# Substitutions in a nanobody against a probable Lentisphaera transposase

Target, a probable transposase from Lentisphaera (possibly a single domain): MGKSLSQIYIHTIFHISFSDPVKIPNSLQDDLHKYIAGHCKSESCIPILINGTEDHIHLLTSLSKSISASSFVNKIKSTSSKWIKSNSHEHGLILKKFSWQKGYGVFSVSPSILDKVKAYVENQQEHHKRMTFKEEYMMFLEQYKIDLDDEKYLWVD

Starting nanobody (VHH): QVQLQESGGGLVQAGGSLRLSCAASGSDGRIPFMGWYRQAPGKEREQVAGITSRGFTDYADSVKGRFTISRDNDTVYLQMNSLKPEDTAVYYCAALTRDVDDMPGFEKYWGQGTQVTVSS

The two are predicted to dock like this:
């Protein structure tokens, strides 16, 4: 720990490609989340909880004072994409075409609501029995009061 | 508990227009997201358009340029122009609200639907 104090928590959301979607097999998801957790640690970002569905990831972490949110998320997306592709031999050749959407959402998390966000992230499989990713993401935009200049680019690579 | 009432459906010839409206009641605040969905016989329900309380919109590719969603408080409208027989379906209004006790959980409410029939 350095001489400076920093306690920043972020909730990160990213989705598979919309134009050429390759879904994450259920059998691979637990190993994917463990892989991502390891890379969070390598960036000195404490992985609090990682979960998701076949088409998107929810990542709840601390953010190291030594890395920007954009650099952190891009590293996680890059390494996890390569890892998913490396599993094509055992989990389906279609995974060689896997890619994430280029965009992502990153939202700050106050310590006062951290436990509620954890519970939300834990319950992703149940949540998405009734709601799509697009519905969920639009609700996050509303909840965090995000201004978008041109929403037609929201669902493109 | 949110209650939704749709109106404005009917029979129209191809190329014509219809305007749907949906009024919400029973919300404990401004509804964060409202949308229009449709279900043709033998098909799954699909989103047609959605709008947030702050005015952000999203449209299905099949209706872009022909349909416009708009909102006045917790009343949502769908202006449907250049209608095609493929647009024939039951149209449903939906509202997504936050569950304050299960924050950031979300709840989804549906209207009872209004029939839109487009004849060739």
């Amino acid at each position: 720990m350095g001489k400076s104090l920093s306690q920043i928590y972020i909730h990160t959301i990213f989705h598979i490609s919309f134009s050429d979607p390759v879904k994450i097999p259920n059998s691979l998801q637990d190993d994917l989340h463990k892989y991502i957790a390891g890379h969070c640690k390598s960036e000195s970002c404490i992985p609090i909880l990682i979960n998701g569905t076949e088409d998107h990831i929810h990542l709840l972490t601390s953010l190291s004072k030594s890395i920007s949110a954009s650099s952190f998320v891009n590293k996680i997306k890059s390494t996890s994409s390569k890892w998913i592709k490396s599993n094509s031999h055992e989990h389906g050749l279609i995974l060689k075409k896997f890619s994430w959407q280029k965009g992502y959402g990153v939202f700050s998390v106050s310590p006062s609501i951290l436990d509620k966000v954890k519970a939300y992230v834990e319950n992703q499989q149940e949540h998405h029995k009734r709601m799509t990713f697009k519905e969920e993401y639009m609700m996050f935009l509303e909840q965090y009061k995000i201004d978008l200049d041109d929403e037609k680019y929201l669902w493109v690579d | 508990q949110v209650q939704l009432q749709e109106s404005g459906g009917g029979l129209v010839q191809a190329g014509g227009s219809l305007r749907l409206s949906c009024a919400a009641s029973g919300s404990d605040g401004r509804i964060p997201f409202m949308g229009w969905y449709r279900q043709a016989p033998g098909k799954e329900r699909e989103q047609v358009a959605g709008i947030t309380s702050r005015g952000f919109t999203d449209y299905a590719d099949s209706v872009k340029g022909r349909f416009t969603i708009s909102r006045d408080n917790d009343t949502v409208y769908l202006q449907m122009n250049s209608l095609k027989p493929e647009d024939t379906a039951v149209y449903y209004c939906a509202a997504l609200t936050r569950d304050v006790d299960d924050m950031p959980g979300f709840e989804k409410y549906w209207g009872q639907g209004t029939q839109v029939t487009v004849s060739s």

The site comprises helical target residues between Lys116 and Gln143, together with loop residues including Met131, Lys145 to Leu148, Glu151 and Trp155. Initially, the binder's CDR1 lies against target Met138, Met139 and Glu142, while CDR2 extends from Met138 to Trp155. CDR3 covers residues from Lys116 to Gln143, and binder Tyr37 and Lys108 both meet target Glu135.

Numbering is sequential along each chain rather than by an antibody scheme; residues cited below 116 are the binder's, and the rest are the target's. All structures and outcomes are computational predictions, untested by experiment.

## p.Pro32Ile, p.Pro104Asp and p.Phe106Thr

With p.Pro32Ile, p.Pro104Asp and p.Phe106Thr, the modelled interface deteriorates relative to the start. Originally, Pro32 rests on target Met139 and Glu142, Pro104 on Lys116, Val117 and Tyr120, and Phe106 on a largely hydrophobic patch including Met131 and Phe140. The mutant cannot be placed reliably, so neither its contacts nor the responsible substitution can be identified.

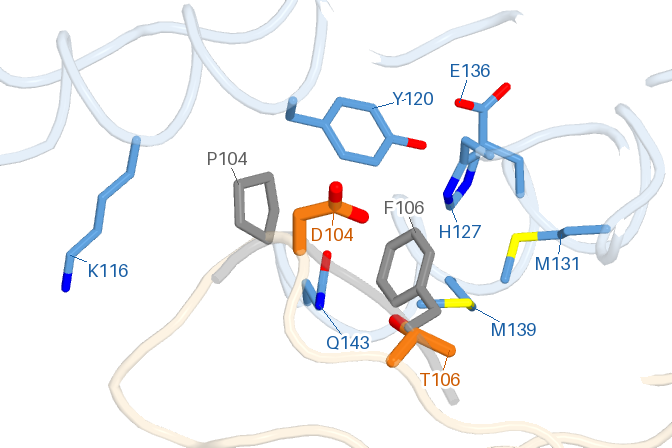
Substitutions p.Phe106Thr and p.Pro104Asp near target Tyr120, His127 and Met131, with old side chains gray, new ones orange and target residues blue. Dashes in these pictures mark polar contacts in a single prediction; the text goes by what most predictions agree on, which may be fewer bonds.

## p.Pro32Glu, p.Leu96Val and p.Phe106Leu

The combination of p.Pro32Glu, p.Leu96Val and p.Phe106Leu comes out behind in the prediction. It shrinks two side chains that cover target Met131 and Met139 and introduces an acid where proline meets Glu142. Again the binding geometry is uncertain. Both mutants so far replace Pro32, whose rigidity may support CDR1, but neither isolates it.

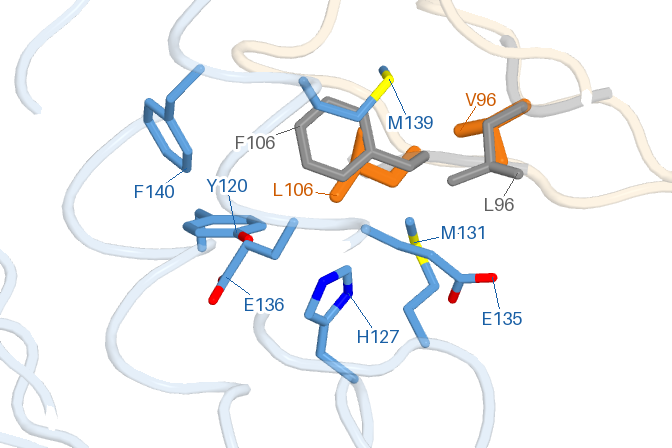
Substitutions p.Phe106Leu and p.Leu96Val with target Met131, Glu135 and Met139.

## p.Ser53Arg

The CDR2 substitution p.Ser53Arg is predicted to be helpful and gives a new running best. Ser53 hydrogen-bonds to target Glu142, whereas Arg53 only grazes it in this model. The contacts do not explain the gain, although a positive charge may suit this acidic neighborhood.

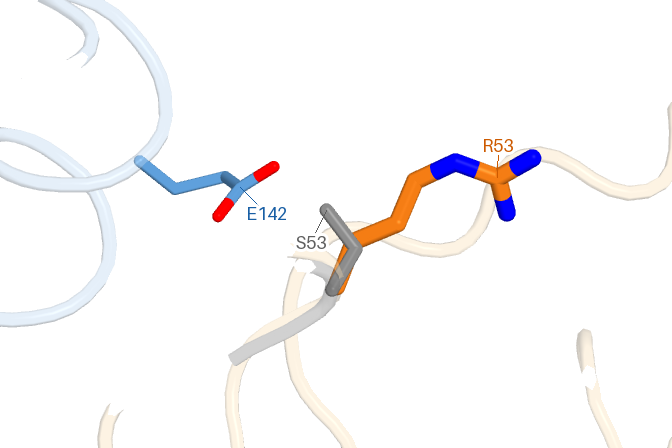
Substitution p.Ser53Arg beside target Glu142.

## p.Thr52His

Added to the running best, p.Thr52His is disfavored by the calculation. Like threonine, histidine touches target Met138 and hydrogen-bonds to Glu142, but it no longer packs against that glutamate. Binder Arg54 loses its backbone hydrogen bond and packing with Glu142, and Phe33 leaves Met138. The bulkier ring seems to shift the binder, at a cost that a new salt bridge from Asp58 to target Lys134 does not repay.

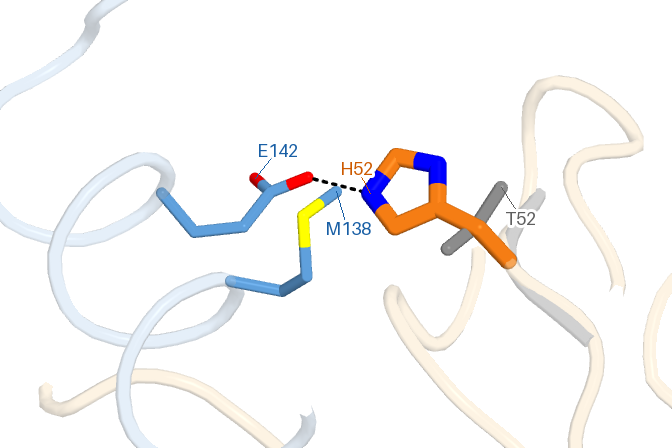
Substitution p.Thr52His with target Met138 and Glu142, the old binder superimposed on the new pose.

## p.Thr52Arg, p.Arg54Tyr and p.Gly55Val

The modelled interface deteriorates sharply with p.Thr52Arg, p.Arg54Tyr and p.Gly55Val. Arg52 gains salt bridges to target Glu142 and Glu151, but neither Tyr54 nor Val55 holds a stable contact. Gly55 had only brushed Leu148, whereas Arg54 had hydrogen-bonded to Glu142 and the Lys145 backbone. Losing that network may outweigh the added charge pairs, though the three effects are not separated.

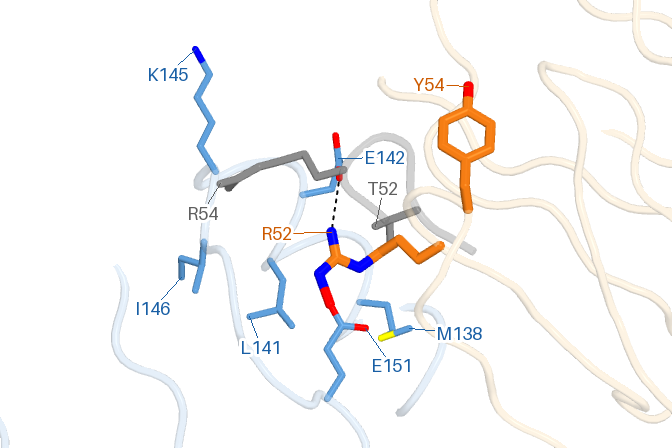
Substitutions p.Thr52Arg and p.Arg54Tyr with target Glu142, Lys145 and Glu151.

## p.Phe56Ile and p.Pro104Asn

Together, p.Phe56Ile and p.Pro104Asn come out ahead in the prediction, and both enter the running best. Ile56 retains the phenylalanine's contacts with target Leu141, Leu148 and Glu151, exchanging Ile146 and Asp147 for Met138. A branched aliphatic chain plausibly suits these hydrophobic neighbors.

In CDR3, Asn104 gives up the proline's contacts with target Lys116 and Val117, stays on Tyr120, reaches Asn123 and hydrogen-bonds to the Ala119 backbone. Binder Met103 now settles onto Val117 and Tyr120. Either substitution could account for the gain.

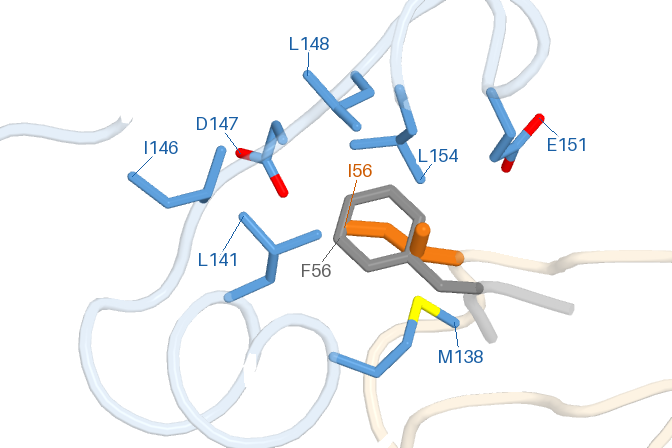
Substitution p.Phe56Ile with target Met138, Leu141, Leu148 and Glu151.

## p.Phe106Thr

On its own, p.Phe106Thr is predicted to be harmless but brings no gain, so Phe106 stays. Threonine keeps target Met131 and loses His127 and Met139, while binder Asn104 releases Ala119 and Asn123. Binder Tyr37 gains packing on Glu135. In this background, the aromatic ring appears dispensable.

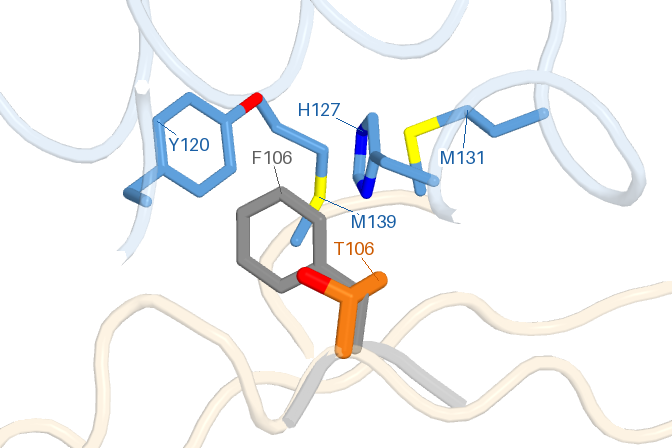
Substitution p.Phe106Thr with target His127, Met131 and Met139.

## p.Phe33Tyr and p.Arg98Ile

The calculation disfavors p.Phe33Tyr paired with p.Arg98Ile. Tyr33 lies on target Met138 just as phenylalanine does. Ile98 contacts Met139 but cannot reproduce the arginine's hydrogen bond to Gln143, and binder Asn104 loses Asn123. The missing polar contact is a possible cause.

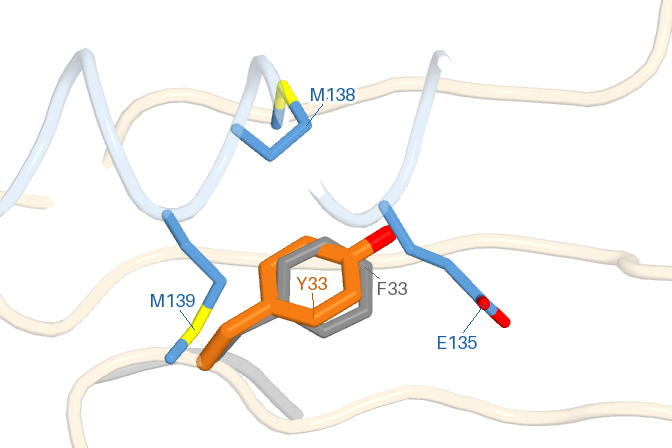
Substitution p.Phe33Tyr with target Glu135, Met138 and Met139.

## p.Arg54Glu

The single substitution p.Arg54Glu is predicted to be strongly harmful. Arg54 forms a salt bridge with target Asp147, hydrogen-bonds through its own backbone to Glu142, and both packs against Lys145 and bonds to its backbone. Glu54 loses all of this and places a negative charge near Glu142. Binder Arg53 and Thr57 also lose backbone hydrogen bonds, to Glu142 and Glu151 respectively. Repulsion probably compounds the loss of an anchor for CDR2.

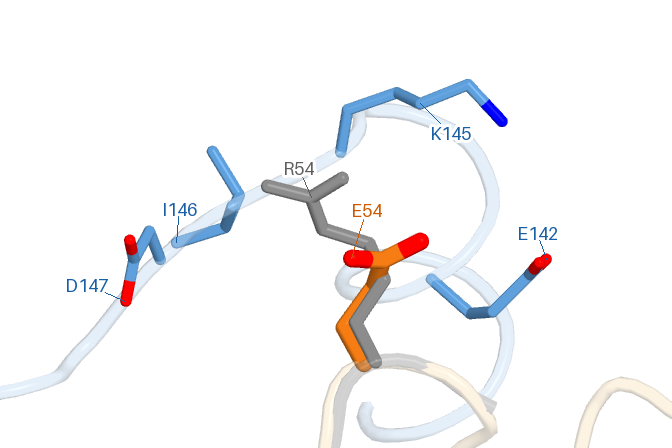
Substitution p.Arg54Glu with target Glu142, Lys145 and Asp147.

## p.Phe33Tyr, p.Arg98Ile and p.Met103Ile

The mutant carrying p.Phe33Tyr, p.Arg98Ile and p.Met103Ile falls behind the running best in the prediction. Tyr33 again keeps target Met138, and Ile98 again trades Gln143 for Met139. Met103 spans target Val117, Tyr120 and Phe140, whereas the shorter, branched Ile103 scarcely reaches Tyr120. Methionine's flexibility may suit this patch, but the other two substitutions are already disfavored without this one.

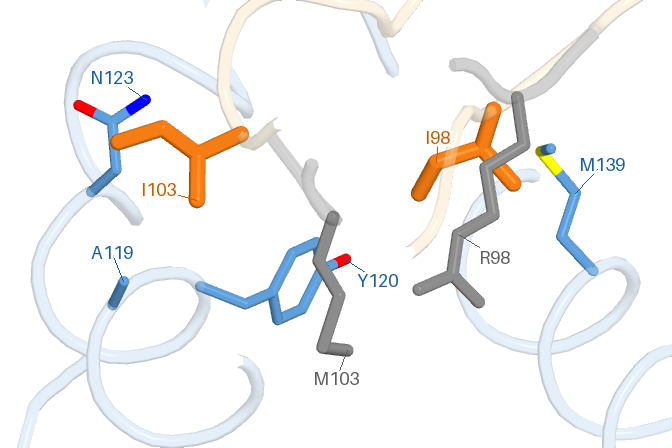
Substitutions p.Met103Ile and p.Arg98Ile with target Tyr120 and Met139, the old binder superimposed on the new pose.

## p.Phe33Tyr, p.Asp58Asn and p.Val100Gly

With p.Phe33Tyr, p.Asp58Asn and p.Val100Gly, the modelled interface improves, and all three are carried forward. Tyr33 adds target Glu135 to its Met138 contact. Asn58 stays against Met138 and Trp155 but lacks the aspartate's hydrogen bond to Trp155. Position 100 has no lasting target contact before or after.

Removing a negative charge near an acidic surface could help, as could a more flexible CDR3, but no substitution is isolated. Tyr33 is at least compatible with a gain, which points toward Ile98 in the earlier losses.

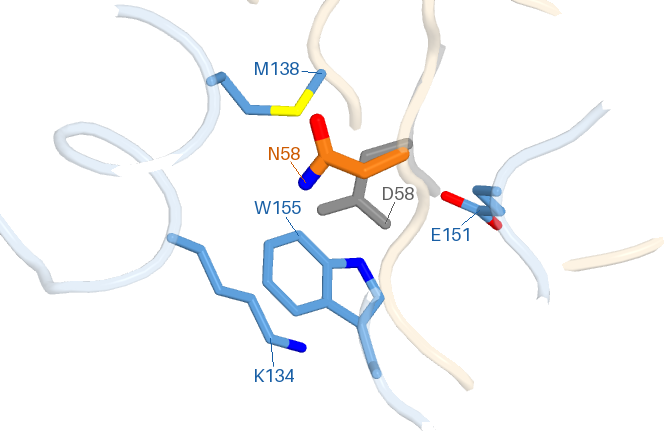
Substitution p.Asp58Asn with target Met138, Glu151 and Trp155.

## p.Arg54Ile, p.Leu96Ile and p.Asn104Arg

Combining p.Arg54Ile, p.Leu96Ile and p.Asn104Arg leaves the mutant far behind in the prediction. Ile54 only skims the target around Glu142 and Lys145, without the arginine's hydrogen bonds or salt bridge. Ile96 adds Met131 to the leucine's contacts with Glu135 and Met139. Asn104, which hydrogen-bonds to target His127 in the running best, gives way to an arginine lying on Tyr120. Given the glutamate result, position 54 is the likeliest main cause.

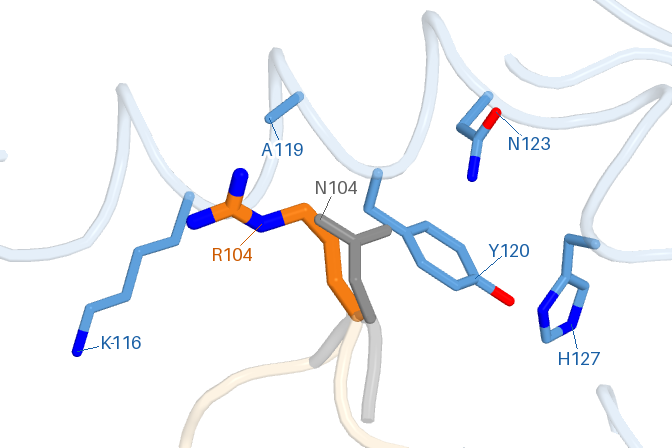
Substitution p.Asn104Arg with target Tyr120, Asn123 and His127.

## p.Leu96Phe

The calculation is essentially indifferent to p.Leu96Phe, and leucine is retained. The larger ring keeps target Glu135 and Met139 and reaches Met131. Meanwhile, binder Ile56 loses Met138 and Asn104 loses its hydrogen bond to His127, so gains and losses may cancel.

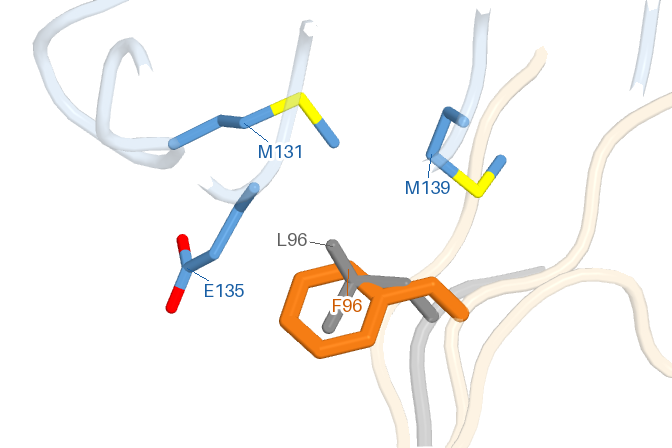
Substitution p.Leu96Phe with target Met131, Glu135 and Met139.

## p.Asn104Asp

By itself, p.Asn104Asp is predicted to be harmful. Asn104 packs and hydrogen-bonds with target His127, whereas Asp104 rests on Tyr120 instead. The two are similar in size, suggesting that the neutral amide, which can both donate and accept hydrogen bonds, suits this spot better than a carboxylate.

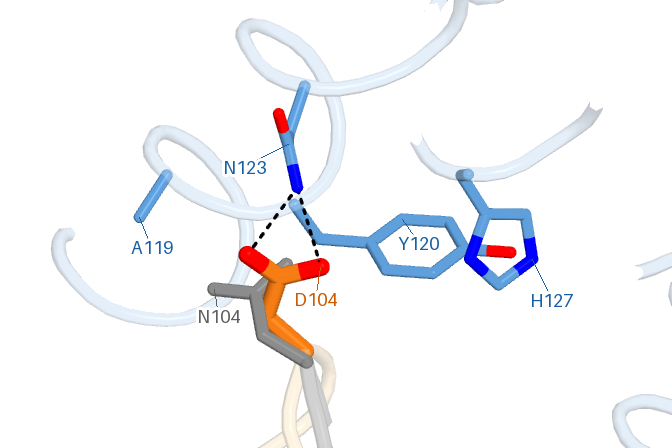
Substitution p.Asn104Asp with target Tyr120 and His127.

## p.Arg54Lys, p.Asn104Phe and p.Phe106Ile

The calculation strongly disfavors the set p.Arg54Lys, p.Asn104Phe and p.Phe106Ile. Lys54 preserves the charge yet makes only glancing contact with target Lys145, Ile146 and Asp147, suggesting that arginine's reach and guanidinium group matter. Phe104 exchanges His127 for Lys116, Val117, Tyr120 and Phe140, while binder Met103 leaves Tyr120. Ile106 keeps Met131 and adds Met139. The added packing does not rescue the mutant, although the loss cannot be assigned to Lys54 alone.

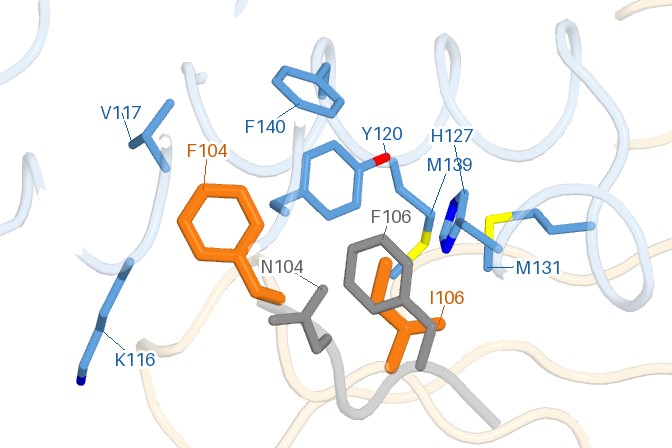
Substitutions p.Asn104Phe and p.Phe106Ile with target Tyr120, His127, Met131 and Phe140.

## The resulting design

The overall best carries p.Phe33Tyr, p.Ser53Arg, p.Phe56Ile, p.Asp58Asn, p.Val100Gly and p.Pro104Asn. It comes out far ahead of the start in the prediction, with moderate confidence in its interface. Here Arg53 forms a salt bridge with target Glu142, and binder Asp101 forms another with Lys116.

Final sequence: QVQLQESGGGLVQAGGSLRLSCAASGSDGRIPYMGWYRQAPGKEREQVAGITRRGITNYADSVKGRFTISRDNDTVYLQMNSLKPEDTAVYYCAALTRDGDDMNGFEKYWGQGTQVTVSS

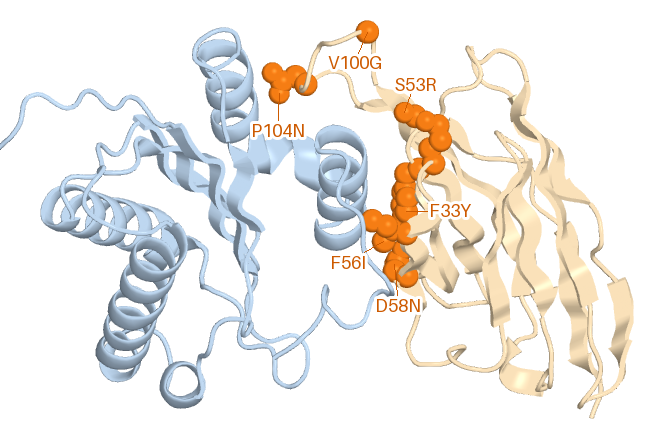
The final complex, with the target pale blue, the binder pale orange and side chains that differ from the start as orange spheres.

## What the predictions favor

The predictions favor arginines at binder positions 53 and 54, facing target Glu142 and Asp147. The evidence is strongest for Arg54: every mutant replacing it falls far behind, including the one that retains a positive charge. Beside them, compact Thr52 is preferred to histidine.

Hydrophobic contact centers on target Met138 and Met139, covered by binder Pro32, Tyr33, Ile56 and Leu96, with Asn58 against Trp155 and Met103 across Val117, Tyr120 and Phe140. Polar contacts join binder Asn104 to target His127, Arg98 to Gln143, and Tyr37 and Lys108 to Glu135, though the last two binder residues are never varied. Position 96 tolerates phenylalanine and position 106 tolerates threonine, without predicted benefit.

The calculations argue against acids at binder positions 54 and 104, and against giving up these hydrogen bonds for extra packing. Replacing Pro32, Arg98 or Met103 also looks unfavorable, but that evidence comes only from combined substitutions.